Engineer: Which surface of the target does the binder cover?

Analyst: A patch of helices and neighbouring loops on a bacterial MJ1316 RNA cyclic group end recognition domain-containing protein, mixing aromatic and charged side chains. The structures are computed, and each change's effect is inferred from prediction rather than measured.

Engineer: The target sequence is: MIPIQDLFSKIRWDKEFGKGHFEIGYEDHWEEKIIRIAFKKIVFEEGNHFSFQIKLGGEMVTIPFHRIKEVYRDGGIIWQRSR

Our starting nanobody, numbered sequentially like the target, is: QVQLVESGGGSVQAGGSLRLSCAASGRTVSSLDMAWFRQAPGKERENVAVIDGLFGTTYYAESVKGRFTISRDNAKNTVYLQMNSLKPEDTAVYYCAARKPNFGYGDEASLFDYWGQGTQVTVSS

What does p.Asp107Gly do in the binder's CDR3?

Analyst: Asp107 only grazes the target's Arg12, Trp13 and Lys15. Computed binding goes up, and this becomes the best design so far. Glycine adds no contact itself, but binder Tyr105 now rests against target Arg12, Trp13 and Asp14. Losing the side chain may let the loop settle closer.

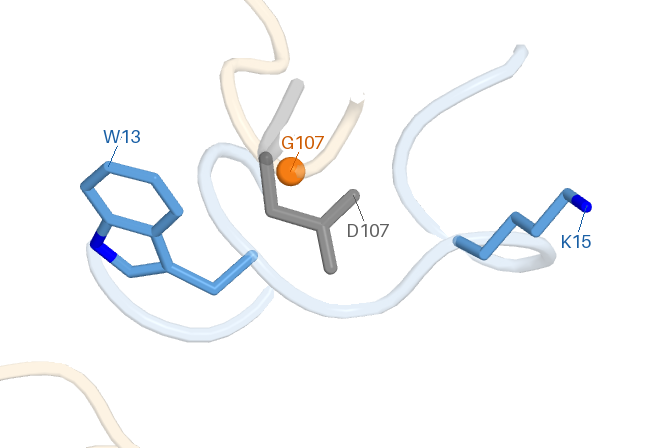
Position 107, p.Asp107Gly, near target Trp13 and Lys15, with old side chains gray, new ones orange and target residues blue. Each close-up shows one of several predicted models, with close polar atoms joined by dashes; a bond that most other predictions lack is treated as absent in the text.

Engineer: What about p.Tyr105Gln in the same loop?

Analyst: Tyr105 lies along the target from Arg12 to Lys15 and against Gly18. The modelled interface deteriorates, so tyrosine stays. Glutamine hydrogen-bonds to the Asp14 backbone and touches Gly18, but in this setting that apparently cannot replace the ring's broad contact.

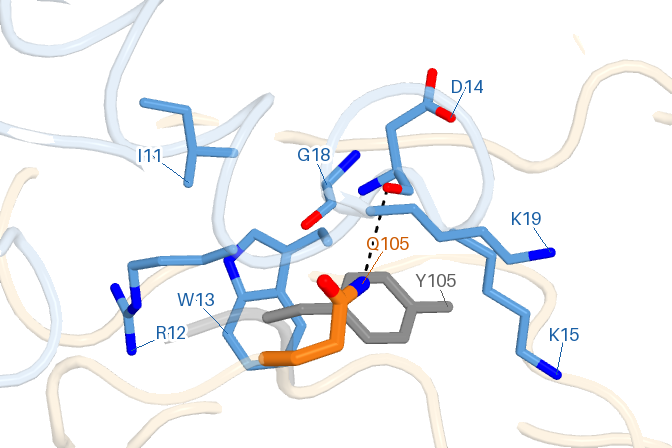
The p.Tyr105Gln change beside target Arg12, Trp13, Asp14 and Gly18.

Engineer: And p.Thr57Tyr in CDR2?

Analyst: Thr57 brushes target Gln5, Asp6 and Ser9. The change is expected to hurt and is dropped. Tyrosine packs against those residues and hydrogen-bonds to Asp6, so the contacts don't explain the loss.

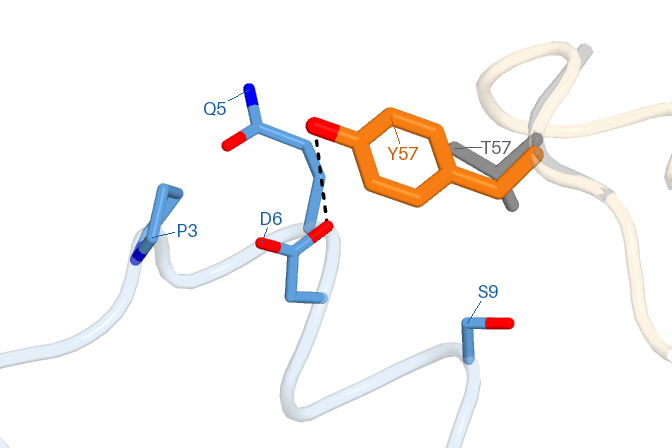
The p.Thr57Tyr change with target Gln5, Asp6 and Ser9.

Engineer: How does p.Arg99Glu fare in CDR3?

Analyst: Arg99 sits near target Arg12, positive beside positive. Reversing its charge is predicted to impair binding, so arginine stays. Glutamate finds no stable partner on the target. Arginine may help shape the binder's loop in a way that outweighs the repulsion.

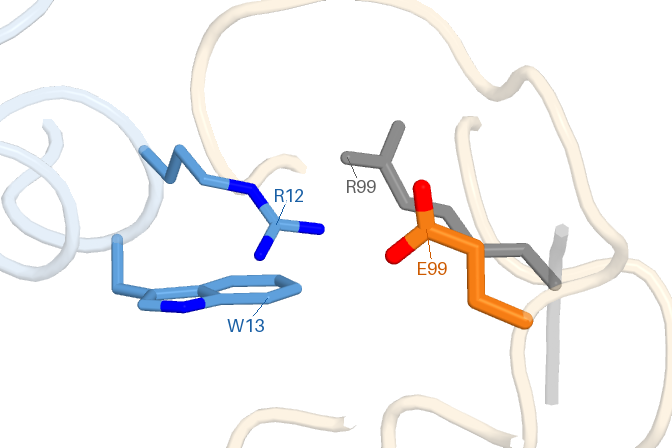
The p.Arg99Glu change near target Arg12 and Trp13.

Engineer: What happens with p.Arg27Asn in CDR1?

Analyst: Arg27 forms a salt bridge with target Glu46. Computed binding is about the same, and arginine is retained. Asparagine hydrogen-bonds to Glu46 instead, suggesting that a neutral polar partner suffices.

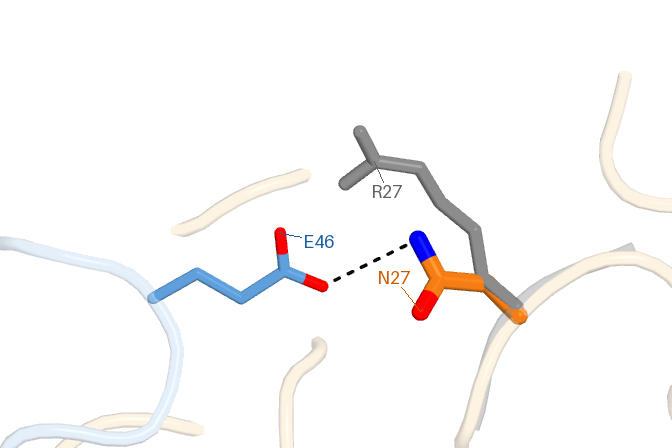
The p.Arg27Asn change beside target Glu46.

Engineer: What about p.Arg99Tyr?

Analyst: This again replaces the positive charge near target Arg12. The candidate is expected to be a much weaker binder and is set aside. It has no reliable pose, so there are no new contacts to interpret.

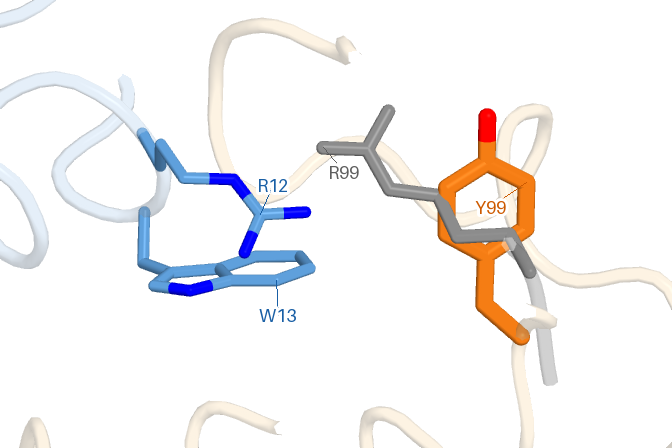
The p.Arg99Tyr change with target Arg12 and Trp13.

Engineer: How about p.Phe55Trp/p.Gly104Glu?

Analyst: Phe55 in CDR2 packs against target Gln5, Phe8 and Phe65, while Gly104 in CDR3 skims Arg12 and Phe39. The modelled interface improves greatly, making this the best design so far. Trp55 keeps the same partners, and Glu104 reaches Phe39 and Lys40. A larger ring may cover the aromatic patch better, and an acid may suit the lysine's neighbourhood, but their contributions cannot be separated.

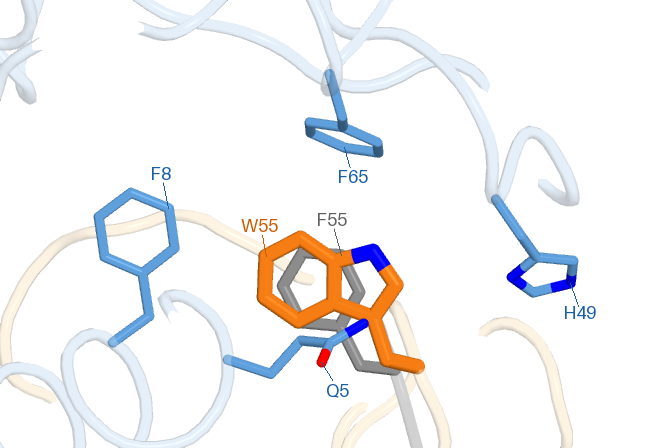
The p.Phe55Trp change among target Gln5, Phe8, His49 and Phe65.

Engineer: And p.Leu54Asp next door?

Analyst: Leu54 leans on target Arg12 and Phe44, with a backbone hydrogen bond to His49. Computed binding goes down sharply, so leucine stays. No dependable pose emerges. Burying a charge against Phe44 would plausibly be costly, even with an arginine nearby.

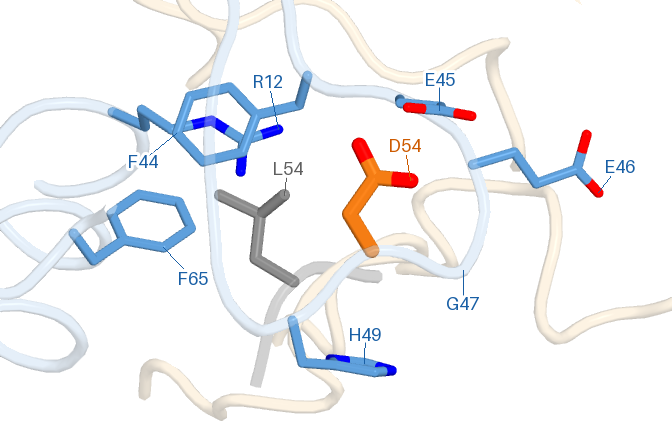
The p.Leu54Asp change near target Arg12, Phe44 and His49.

Engineer: What does p.Gly107Val do?

Analyst: Gly107 makes only glancing contact with target Arg12 and Trp13. Valine is expected to hurt badly and is not kept. It touches Trp13 and Lys15, but binder Phe103 loses target Phe65 and Ile68. With aspartate also trailing glycine, a side chain here probably displaces the loop.

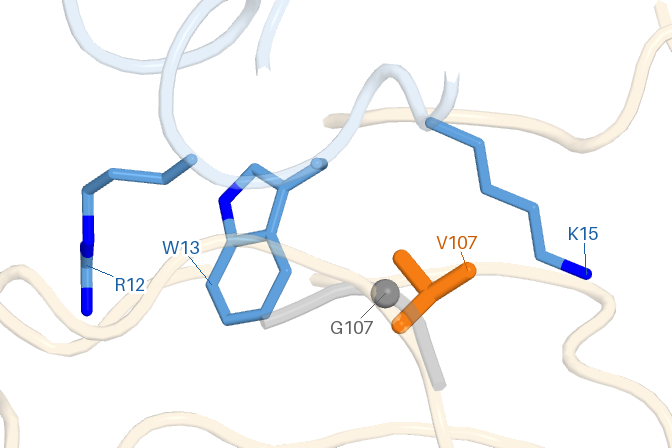
The p.Gly107Val change with target Arg12, Trp13 and Lys15.

Engineer: What about p.Tyr59Trp/p.Tyr105Gln?

Analyst: Tyr59 in CDR2 rests on target Trp13 and Asp14, and Tyr105 still spans Arg12 to Lys15, plus Gly18. The pair is predicted to improve binding and becomes the best design so far. Trp59 adds contact with Ser9. Gln105 now nestles against Ile11, Gly18, Phe39 and Lys40, hydrogen-bonding to the backbones of Gly18 and Gly20. That differs from its earlier placement, so its value may depend on the surrounding sequence. Neither change can take sole credit.

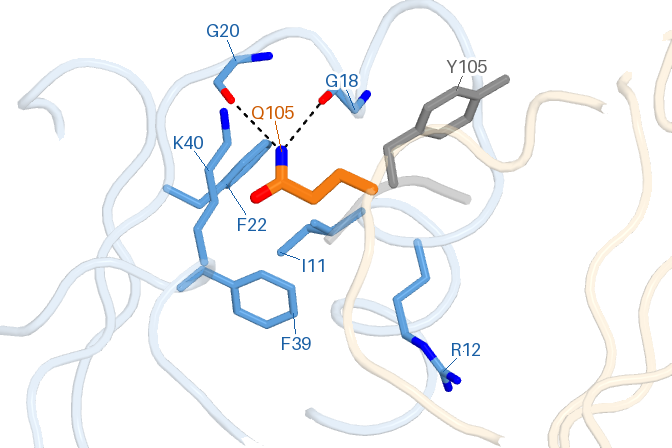
The p.Tyr105Gln change among target Ile11, Gly18, Gly20, Phe39 and Lys40.

Engineer: And p.Phe112Trp in CDR3?

Analyst: Phe112 packs against target Trp13. Computed binding goes down, and phenylalanine remains. Tryptophan keeps that contact, but binder Gln105 loses Ile11, Phe39 and its bond to Gly20. The extra bulk may shift the loop.

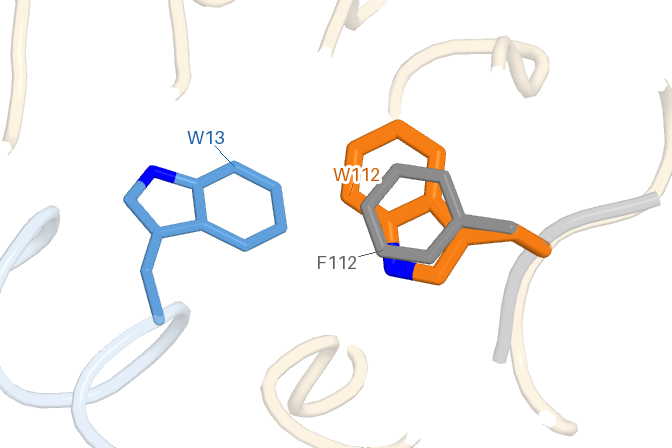
The p.Phe112Trp change beside target Trp13.

Engineer: How does p.Asp33Trp/p.Gly107Val fare?

Analyst: Asp33 in CDR1 forms a salt bridge with target Arg12 and touches Trp13. Gly107 now shares a backbone hydrogen bond with Arg12. The pair is predicted to impair binding severely and is discarded. The pose is too uncertain to read. Removing the salt bridge could matter, but valine was already costly alone.

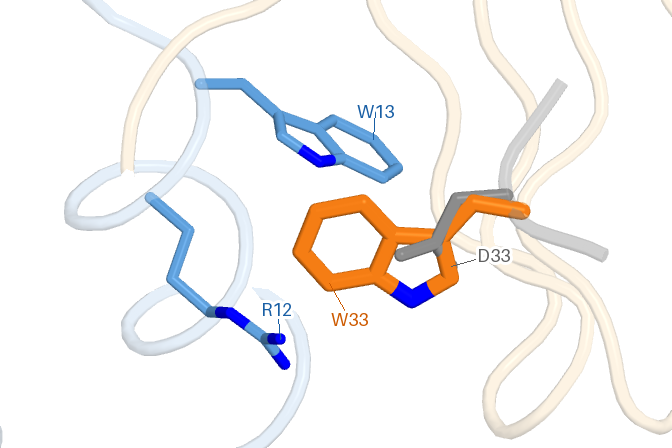
The p.Asp33Trp change with target Arg12 and Trp13.

Engineer: What about p.Trp59Tyr/p.Phe112Tyr?

Analyst: Trp59 covers target Ser9, Trp13 and Asp14, and Phe112 meets Trp13. The modelled interface deteriorates markedly, so neither change is kept. Both tyrosines still touch Trp13, but position 59 loses Ser9, and binder Leu54, Phe103 and Gln105 lose hydrophobic contacts. Either the smaller ring at 59 or the added hydroxyl at 112 could be responsible.

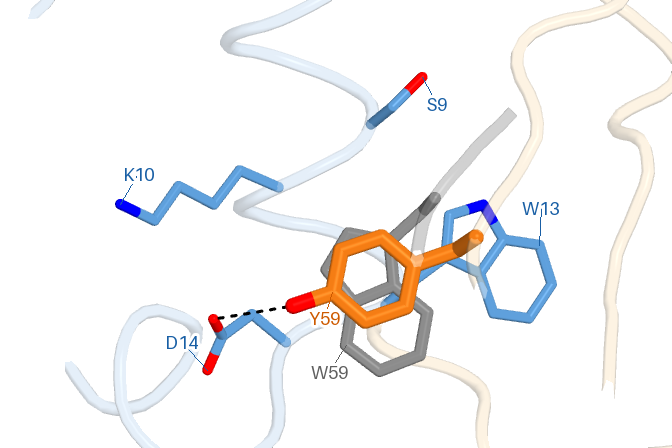
The p.Trp59Tyr change near target Ser9, Trp13 and Asp14.

Engineer: And p.Arg99Ser/p.Gly106Ala?

Analyst: Arg99 now packs against target Trp13, still close to Arg12. Gly106 makes backbone-to-backbone hydrogen bonds with Ile11, Arg12 and Lys15. This candidate is expected to be a weaker binder and is passed over. Ser99 has no lasting target contact, Ala106 loses the Lys15 bond, and binder Asp52 loses its salt bridge to Arg12. Either change might loosen the fit.

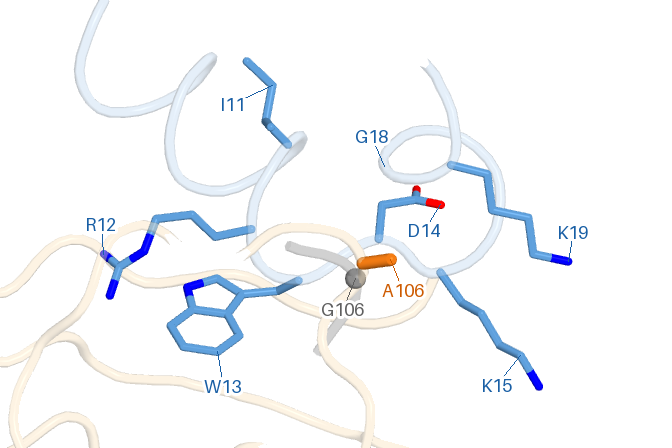
The p.Gly106Ala change beside target Ile11, Arg12 and Lys15.

Engineer: What does p.Gly106Ile do?

Analyst: It replaces the same glycine, bonded to the target backbone at Ile11, Arg12 and Lys15. Computed binding goes down steeply, so glycine stays. Isoleucine touches Trp13 but keeps only the Arg12 bond, and binder Gln105 loses its hold on Gly18 and Gly20. As with alanine, a side chain seems to obstruct close backbone pairing.

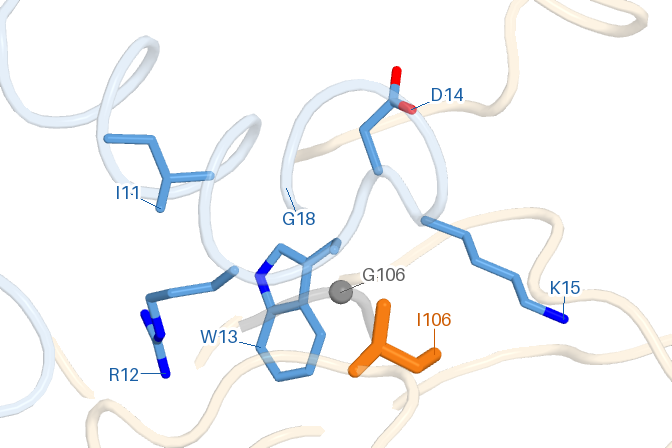
The p.Gly106Ile change with target Ile11, Arg12, Trp13 and Lys15.

Engineer: How about p.Phe103Glu/p.Glu108Met in CDR3?

Analyst: Phe103 sits among target Phe8, Phe39, Ile42, Val43, Phe44 and Phe65, while Glu108 rests against Lys15. The pair is expected to hurt and is left behind. Neither new residue holds a steady target contact. A carboxylate is a poor match for that hydrophobic pocket, though losing the acid near Lys15 may contribute too.

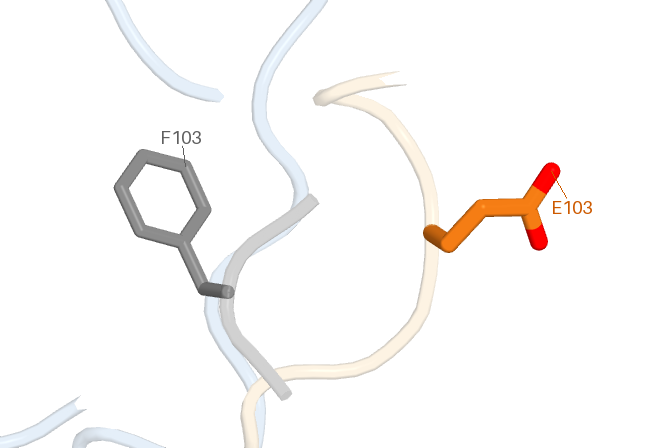
The p.Phe103Glu change, with the old binder laid onto the new pose and no target residue close enough to draw.

Engineer: And p.Gly53Arg in CDR2?

Analyst: Gly53 just grazes target His49. Arginine is predicted to impair binding heavily and is not adopted. It packs against Phe44 and His49 and hydrogen-bonds to His49, so the contacts don't account for the result. The loop may need glycine's flexibility.

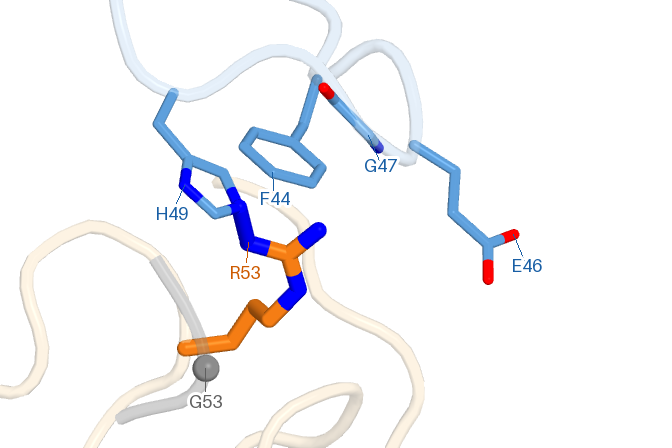
The p.Gly53Arg change near target Phe44 and His49.

Engineer: Which design is best overall?

Analyst: The one carrying p.Phe55Trp/p.Tyr59Trp/p.Gly104Glu/p.Tyr105Gln/p.Asp107Gly. It is expected to be a much stronger binder than the starting design, and its interface is confidently modelled.

Its sequence is: QVQLVESGGGSVQAGGSLRLSCAASGRTVSSLDMAWFRQAPGKERENVAVIDGLWGTTWYAESVKGRFTISRDNAKNTVYLQMNSLKPEDTAVYYCAARKPNFEQGGEASLFDYWGQGTQVTVSS

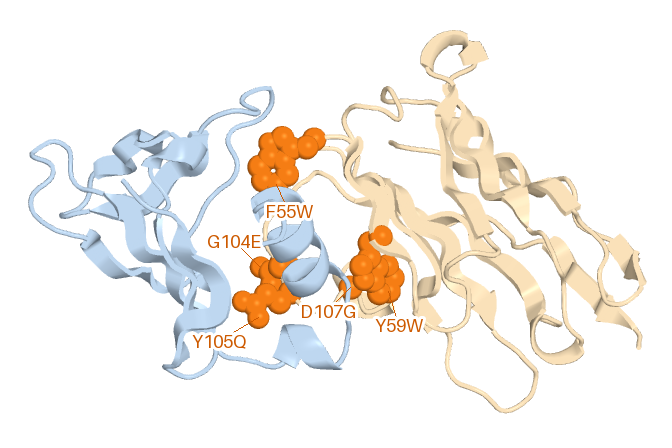
The whole final complex, with the target pale blue, the binder pale orange and side chains differing from the start as orange spheres.

Engineer: What does this target want from a binder?

Analyst: The predictions favor hydrophobic side chains on the target's aromatic patch: binder Phe103 in the pocket around Phe39 and Phe44, with Leu54 and Trp55 against Phe65. Target Trp13 is surrounded by binder Val50, Trp59, Arg99 and Phe112, while target Arg12 pairs with the acids Asp33 and Asp52. In CDR3, glycines at 106 and 107 appear to let the backbones meet, and Gln105 supplies hydrogen bonds in the final setting. Opposite target Glu46, position 27 accepts arginine or asparagine.

The predictions argue against acids at binder positions 54 and probably 103, side chains at 106 or 107, and extra bulk at 53, 57 or 112. They also favor keeping Arg99 despite its like-charged neighbour. Added contacts or tidier charge pairing alone do not ensure better predicted binding.